A binder for this site on an AsnC family transcriptional regulator from Hyphomicrobiales faces a mixed chemical problem. The target's strands and a neighbouring helix present nonpolar side chains among charged and backbone groups, and covering the former risks cutting the latter off from water.

Target sequence: MKLDRTDIRILAELQKNARITNVELAELVNLSPSPCLMRVKRLQAEGFITGYSAQIDMAKLGQTLTVFAEITLRNHSANSLAHFLEAVEKIEAVVECHLVSGGYDYLVKFVTVGVSEYQAIIDRLIELDIGIHKYFSFVILKSPIVKTQMRVENILNV

Starting design, a helical minibinder of 90 residues: GGFFRDVADELRRLFARVAGKLSDEARRRLTEAFENAERALQAYERGESDDAERVRLLLARFAFNLVGFASTEIGHEEIVARTLAILNAH

The two are predicted to dock like this:
Amino acid sequence: MKLDRTDIRILAELQKNARITNVELAELVNLSPSPCLMRVKRLQAEGFITGYSAQIDMAKLGQTLTVFAEITLRNHSANSLAHFLEAVEKIEAVVECHLVSGGYDYLVKFVTVGVSEYQAIIDRLIELDIGIHKYFSFVILKSPIVKTQMRVENILNV
Amino acid sequence: GGFFRDVADELRRLFARVAGKLSDEARRRLTEAFENAERALQAYERGESDDAERVRLLLARFAFNLVGFASTEIGHEEIVARTLAILNAH
């Protein structure tokens, strides 16, 4: 399925403000409301729009700790990888897990309420037999720039 | 010294107890992590910084990594337990 210029503008406007009304969105993209709504529904149905969520400043709610961990597994068989990912998926504090190229296998992002929660997760990982050979943690001291997604326009050469 | 200095000194002693058994990579990374914490702690002690949270987090980072390498490379249950106890007091 191909996106036209209007579809791209719809995605861009929704990326800026997901609470925009359909009437306001239609006006911005030079459509009447009905065809605008149909395009939004199609973009959702085809998986270009995967969801909507609020962005919450967690620091205002309490202290959090962000840790990136380099994790190396002992065994790289499909069964070993699946076993590791199944265990990590159950850890609520794991918000990202990336298979990476380099000197280790996974880069895992943890966000915890504090040092004690991360410490408990490490203790649990030590007790589990999930194939971890070694890991190294990087504690985030500050996050002065955080962007949740690349702007839609930057990918599309139109 | 102060609380952070006592924590750093205990962590250094725990690291020294296992350093000879660790891989070269583990020793290098733990040394770097400790030196980062030590620099922040020294600046804090000299009054050149008032960022106690930075000192706390860098010591915690070192402790997390000492636990990680000690447990996975050599299975040193005592060092793991002692390091976790320091983190709990933190």
């Amino acid at each position: 399925m191909k996106l036209d210029r209007t579809d791209i503008r719809i995605l861009a406007e929704l990326q800026k403000n997901a609470r925009i009304t359909n009437v306001e969105l239609a006006e911005l993209v030079n459509l009447s409301p009905s065809p605008c709504l149909m395009r939004v529904k199609r973009l959702q149905a085809e998986g270009f729009i995967t969801g909507y969520s609020a962005q919450i400043d967690m620091a205002k709610l309490g202290q959090t700790l962000t840790v990136f961990a380099e994790i190396t597994l002992r065994n790289h068989s499909a069964n070993s990888l699946a076993h590791f990912l199944e265990a990590v998926e159950k850890i609520e504090a794991v918000v990202e897990c990336h298979l990476v190229s380099g000197g280790y296998d996974y880069l895992v992002k943890f966000v915890t309420v504090g040092v004690s929660e991360y410490q408990a997760i490490i203790d649990r990982l030590i007790e589990l037999d999930i194939g971890i050979h070694k890991y190294f943690s990087f504690v985030i001291l500050k996050s002065p720039i955080v962007k949740t997604q690349m702007r839609v326009e930057n990918i599309l050469n139109v | 010294g102060g609380f952070f200095r006592d924590v750093a000194d205990e962590l250094r002693r725990l690291f020294a107890r296992v350093a000879g058994k660790l891989s070269d990579e583990a020793r290098r990374r733990l040394t770097e992590a400790f030196e980062n914490a030590e620099r922040a702690l020294q600046a804090y002690e000299r009054g050149e910084s008032d960022d106690a949270e930075r000192v706390r987090l860098l010591l915690a980072r070192f402790a997390f990594n000492l636990v990680g390498f000690a447990s996975t490379e050599i299975g040193h249950e005592e060092i793991v337990a002692r390091t976790l106890a320091i983190l709990n007091a933190h």

Every structure here, and every gain, loss or tie, is computed rather than measured. Each variant is built on and compared with the best design so far, called the template.

## Variant 1: F64Y

The binder's F64, on helix 3, nestles among the target's L65, V115, Y118, Q119 and V139. If F64Y is tested, it should come out behind the template. The variant cannot be placed on the target with confidence. A likely reason is that the added hydroxyl lacks room or a partner in this largely nonpolar pocket.

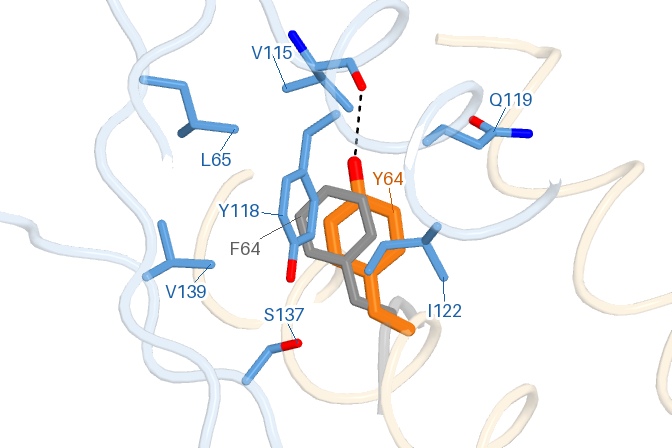
F64Y, with the old side chain in gray, the new one in orange, and target residues including L65, V115, Y118 and V139 in blue. Throughout, dashed lines are the polar contacts of just the one model drawn; some don't hold up in repeat predictions, and the text doesn't count them.

## Variant 2: E25K

On binder helix 2, E25 forms a salt bridge with the target's K134. With E25K, predicted affinity decreases. No reliable bound arrangement emerges, presumably because reversing the charge turns an attraction into a repulsion.

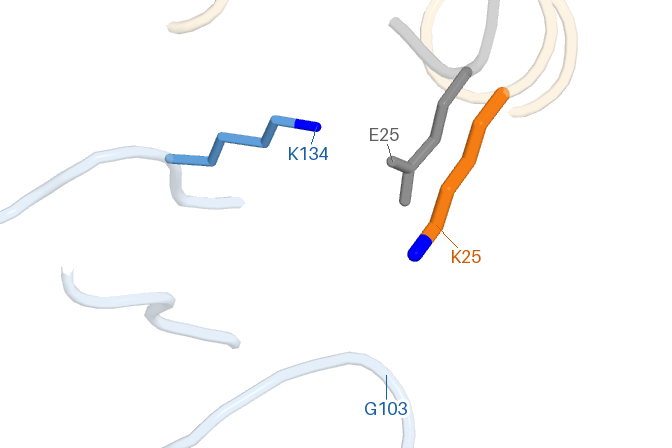
E25K beside the target's G103 and K134.

## Variant 3: V67A

V67, on binder helix 3, only grazes the target's Y135. For the V67A variant, computed affinity holds about steady, and the template keeps valine. Alanine makes no persistent contact, which suggests that the two lost methyl groups contribute little.

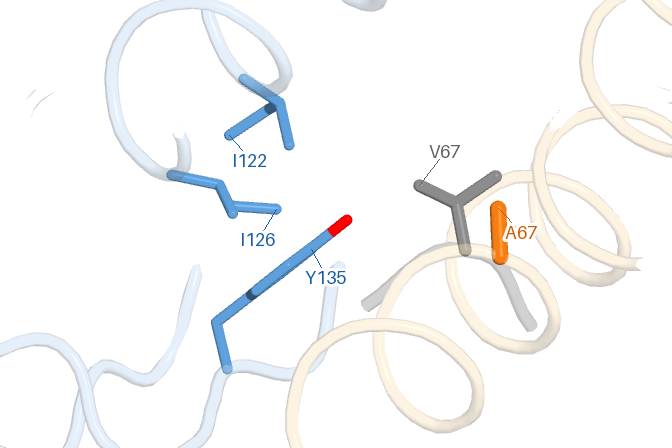
V67A near the target's I122, I126 and Y135.

## Variant 4: R61V

The binder's R61, on helix 3, lies against the target's strand residues F136 and V139. If R61V is tested, it should come out roughly level with the template, so it is not adopted. Valine retains only the V139 contact. Apparently the arginine's reach and positive charge bring little net benefit.

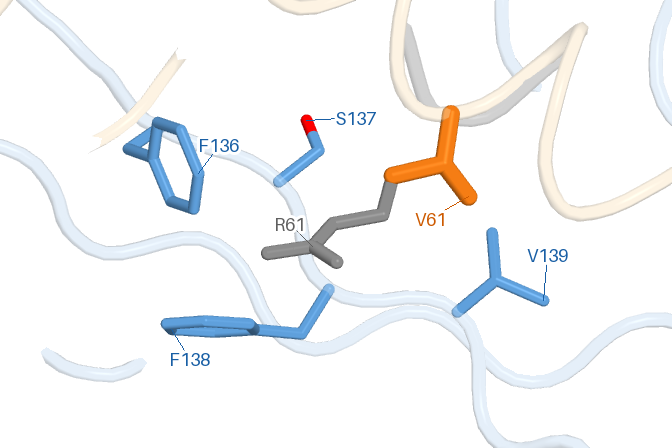
R61V alongside target residues F136 to V139.

## Variant 5: L84I

On binder helix 4, L84 rests against the target's Q119 and D123. With L84I, affinity is expected to fall. The modelled complex is too uncertain to assign contacts. Isoleucine has the same volume but branches closer to the backbone, which may suit the helix or its packing less well.

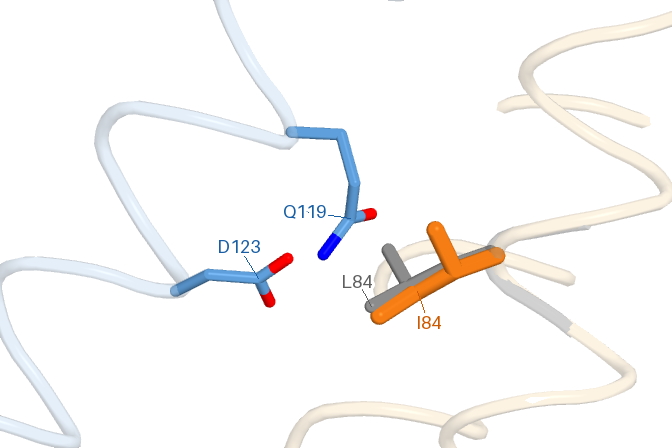
L84I with the target's Q119 and D123.

## Variant 6: R29M

R29, on binder helix 2, forms a salt bridge with the target's E70 and leans on its F136. For the R29M variant, predicted affinity declines. The binder's position becomes uncertain. Methionine could supply nonpolar packing but cannot pair with a carboxylate, so the lost charge is the likely cost.

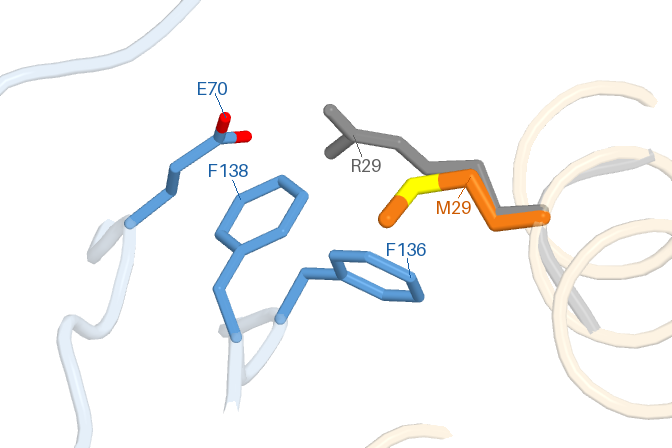
R29M, superimposed on the template's pose, with the target's E70, F136 and F138.

## Variant 7: N65E

The binder's N65, on helix 3, touches the target's F136 and S137 and hydrogen-bonds to the S137 backbone. If N65E is tested, it should trail the template. No dependable complex is obtained. An amide can both donate and accept hydrogen bonds, whereas glutamate is longer, only accepts and is costly to bury, so it probably fits this backbone poorly.

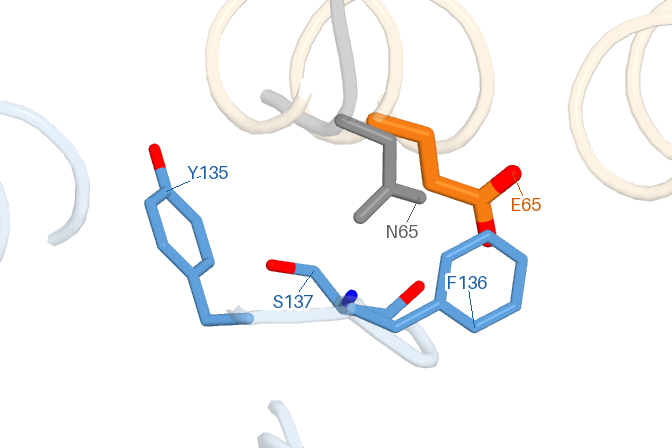
N65E next to the target's Y135, F136 and S137.

## Variant 8: S71R

S71, near the end of binder helix 3, just brushes the target's I126. With S71R, affinity is predicted to increase, and this variant becomes the template. R71 forms a salt bridge with D123 on the target's helix. The gain plausibly comes from reaching a carboxylate that short, neutral serine leaves unpaired.

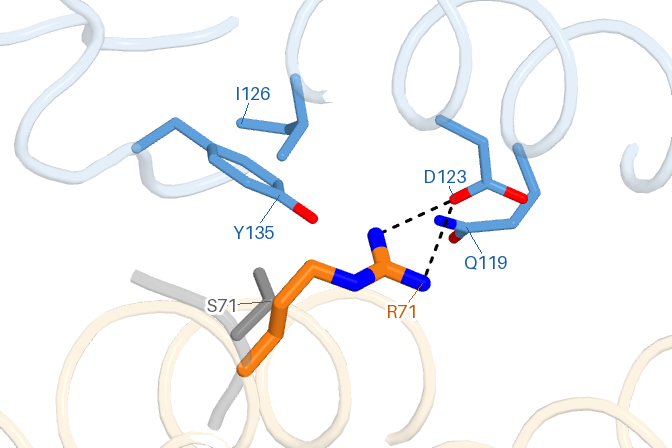
S71R with the target's Q119, D123, I126 and Y135.

## Variant 9: N65S

In this template, the binder's N65 still meets the target's F136 and S137, with a hydrogen bond to the latter's backbone. For the N65S variant, computed affinity drops sharply. The binder has no trustworthy placement, and serine may be too short to make the bond. Together with N65E, this suggests that polarity is not enough: the length and the amide probably matter.

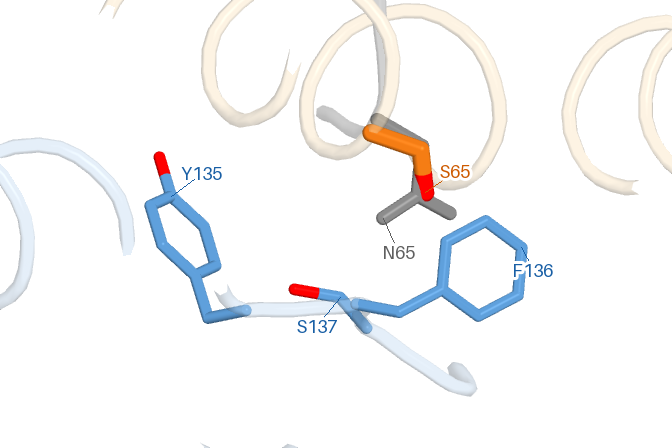
N65S beside the target's Y135, F136 and S137.

## Variant 10: G68L

G68, on binder helix 3, makes only glancing contact with the target's Y135. If G68L is tested, it should finish far behind the template. No convincing complex results. Glycine probably lets the helix approach the target's strand closely, leaving no room for leucine. Sparse contact need not mean empty space.

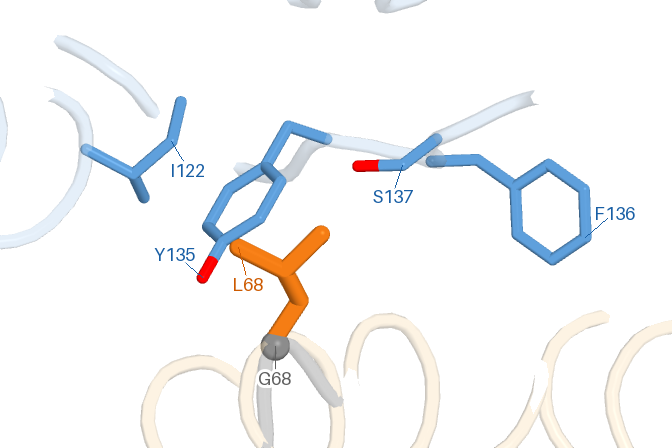
G68L, overlaid on the template's pose, with the target's I122, Y135, F136 and S137.

## Variant 11: L57F

The binder's L57, early in helix 3, sits against the target's V139 and L141. With L57F, affinity is expected to decrease. Phenylalanine keeps both neighbours and also reaches the target's L65, so the contacts do not explain the loss. The rigid ring may simply fit less comfortably.

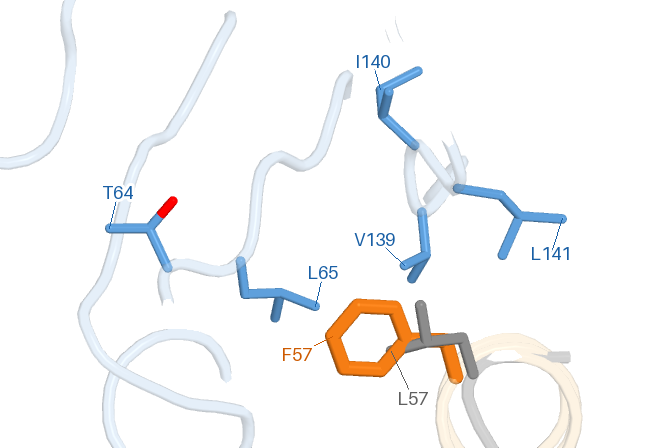
L57F among target residues including L65, V139 and L141.

## Variant 12: L87I

In the current template, L87 on binder helix 4 touches the target's V115. For the L87I variant, predicted affinity improves, and the substitution joins S71R in the template. I87 contacts both V115 and Q119, so its branching may match the target's helix better. The same exchange is unfavorable at binder position 84, a reminder that its effect depends on the surroundings.

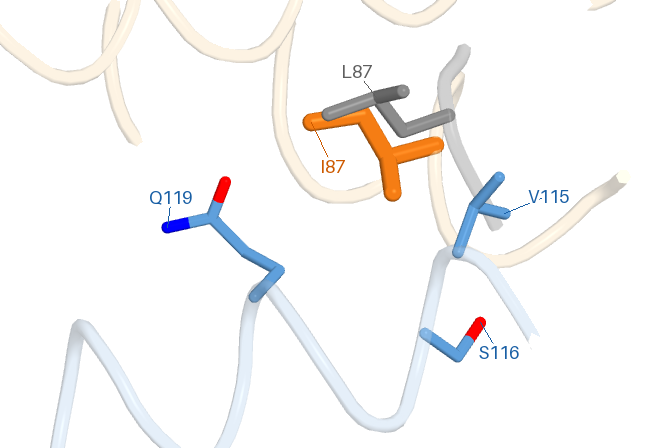
L87I with the target's V115, S116 and Q119.

## Variant 13: R61E

The binder's R61 now rests only on the target's V139. If R61E is tested, it should come out ahead of the template, and it is carried forward. E61 keeps the packing and adds a hydrogen bond to the V139 backbone. Since valine at this position changes little, the new bond is a likelier explanation than removal of the positive charge.

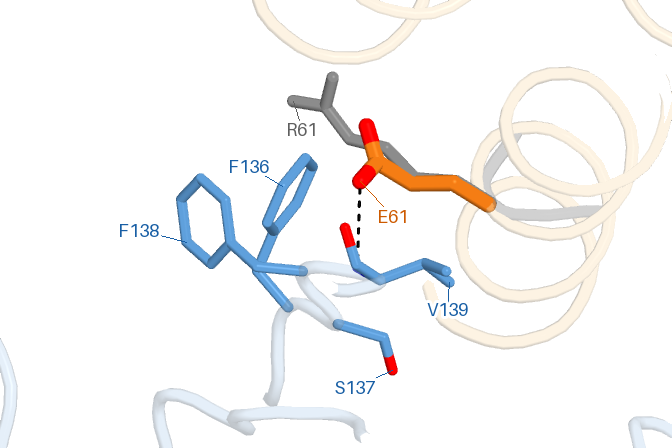
R61E alongside the target's F136, S137, F138 and V139.

## Variant 14: F69Y

F69, on binder helix 3, lies against the target's F136. With F69Y, predicted affinity stays about the same, and the template retains phenylalanine. Tyrosine preserves the contact. Its hydroxyl can probably remain in water, an option it may lack at binder position 64.

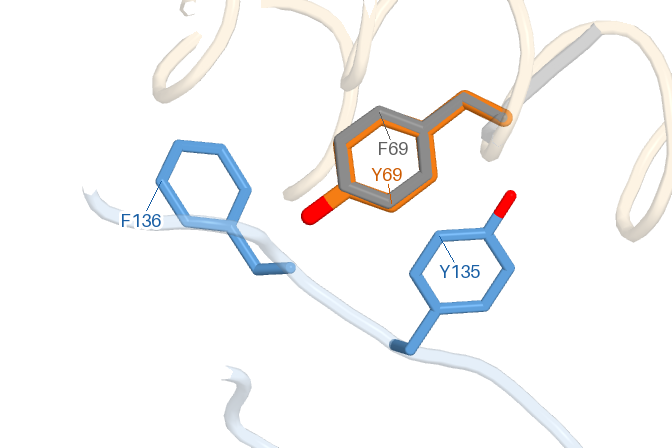
F69Y near the target's Y135 and F136.

## Variant 15: R71Y

The binder's R71 pairs with the target's D123 and also leans on its I126. For the R71Y variant, modelled affinity declines steeply. Y71 touches I126 and hydrogen-bonds to its backbone, but the salt bridge is gone. Elsewhere, binder T72 gains contact with target H133, while binder F64 loses target S137. The new interactions apparently cannot repay the lost charge pair and a possible shift in how the helix sits.

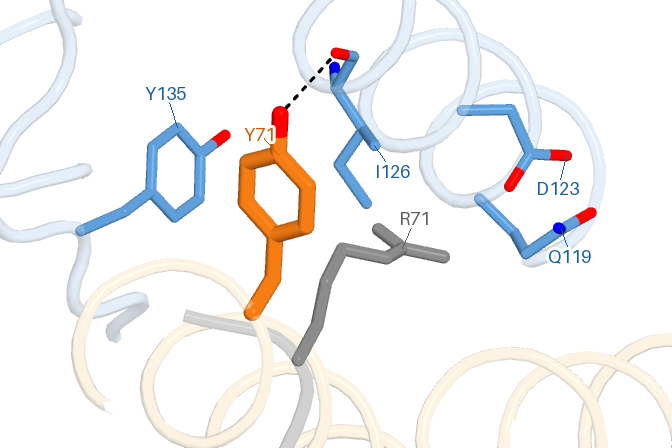
R71Y with the target's Q119, D123, I126 and Y135.

## The resulting design

The best design carries R61E/S71R/L87I. It is predicted to bind far better than the starting design, and its interface is modelled with confidence.

Final sequence: GGFFRDVADELRRLFARVAGKLSDEARRRLTEAFENAERALQAYERGESDDAERVRLLLAEFAFNLVGFARTEIGHEEIVARTLAIINAH

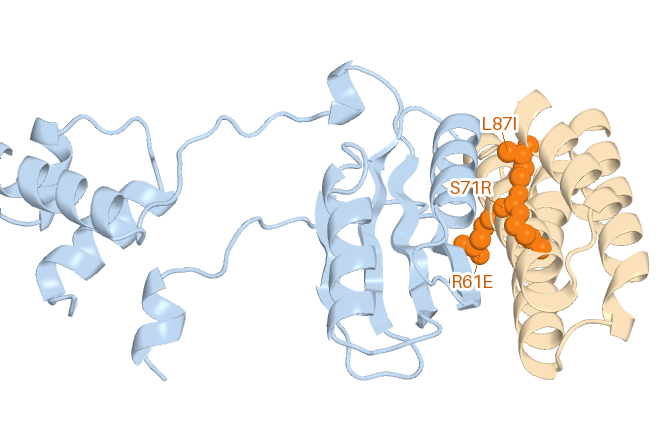
The whole final complex, with the target in pale blue, the binder in pale orange and the side chains of R61E/S71R/L87I as orange spheres.

## What this target wants

The predictions favor a binder helix laid along the target's Y135 to L141, with a closely fitted nonpolar centre. The binder's F64 occupies the pocket between the target's strands and helix, and its L57 covers the target's V139 and L141. Against the target's helix, binder position 84 prefers leucine and position 87 isoleucine.

Around that centre, they favor precisely matched polar groups. The binder's N65 and E61 hydrogen-bond to the target backbone at S137 and V139, respectively. Its acidic E25 pairs with the target's K134, and its basic R29 and R71 pair with the target's E70 and D123.

Alanine at binder position 67 and tyrosine at 69 appear tolerated. The changes that the predictions discourage in the binder are a hydroxyl on the ring at 64, phenylalanine at 57, bulk in place of G68, replacement of the N65 amide, and loss or reversal of a salt-bridging charge.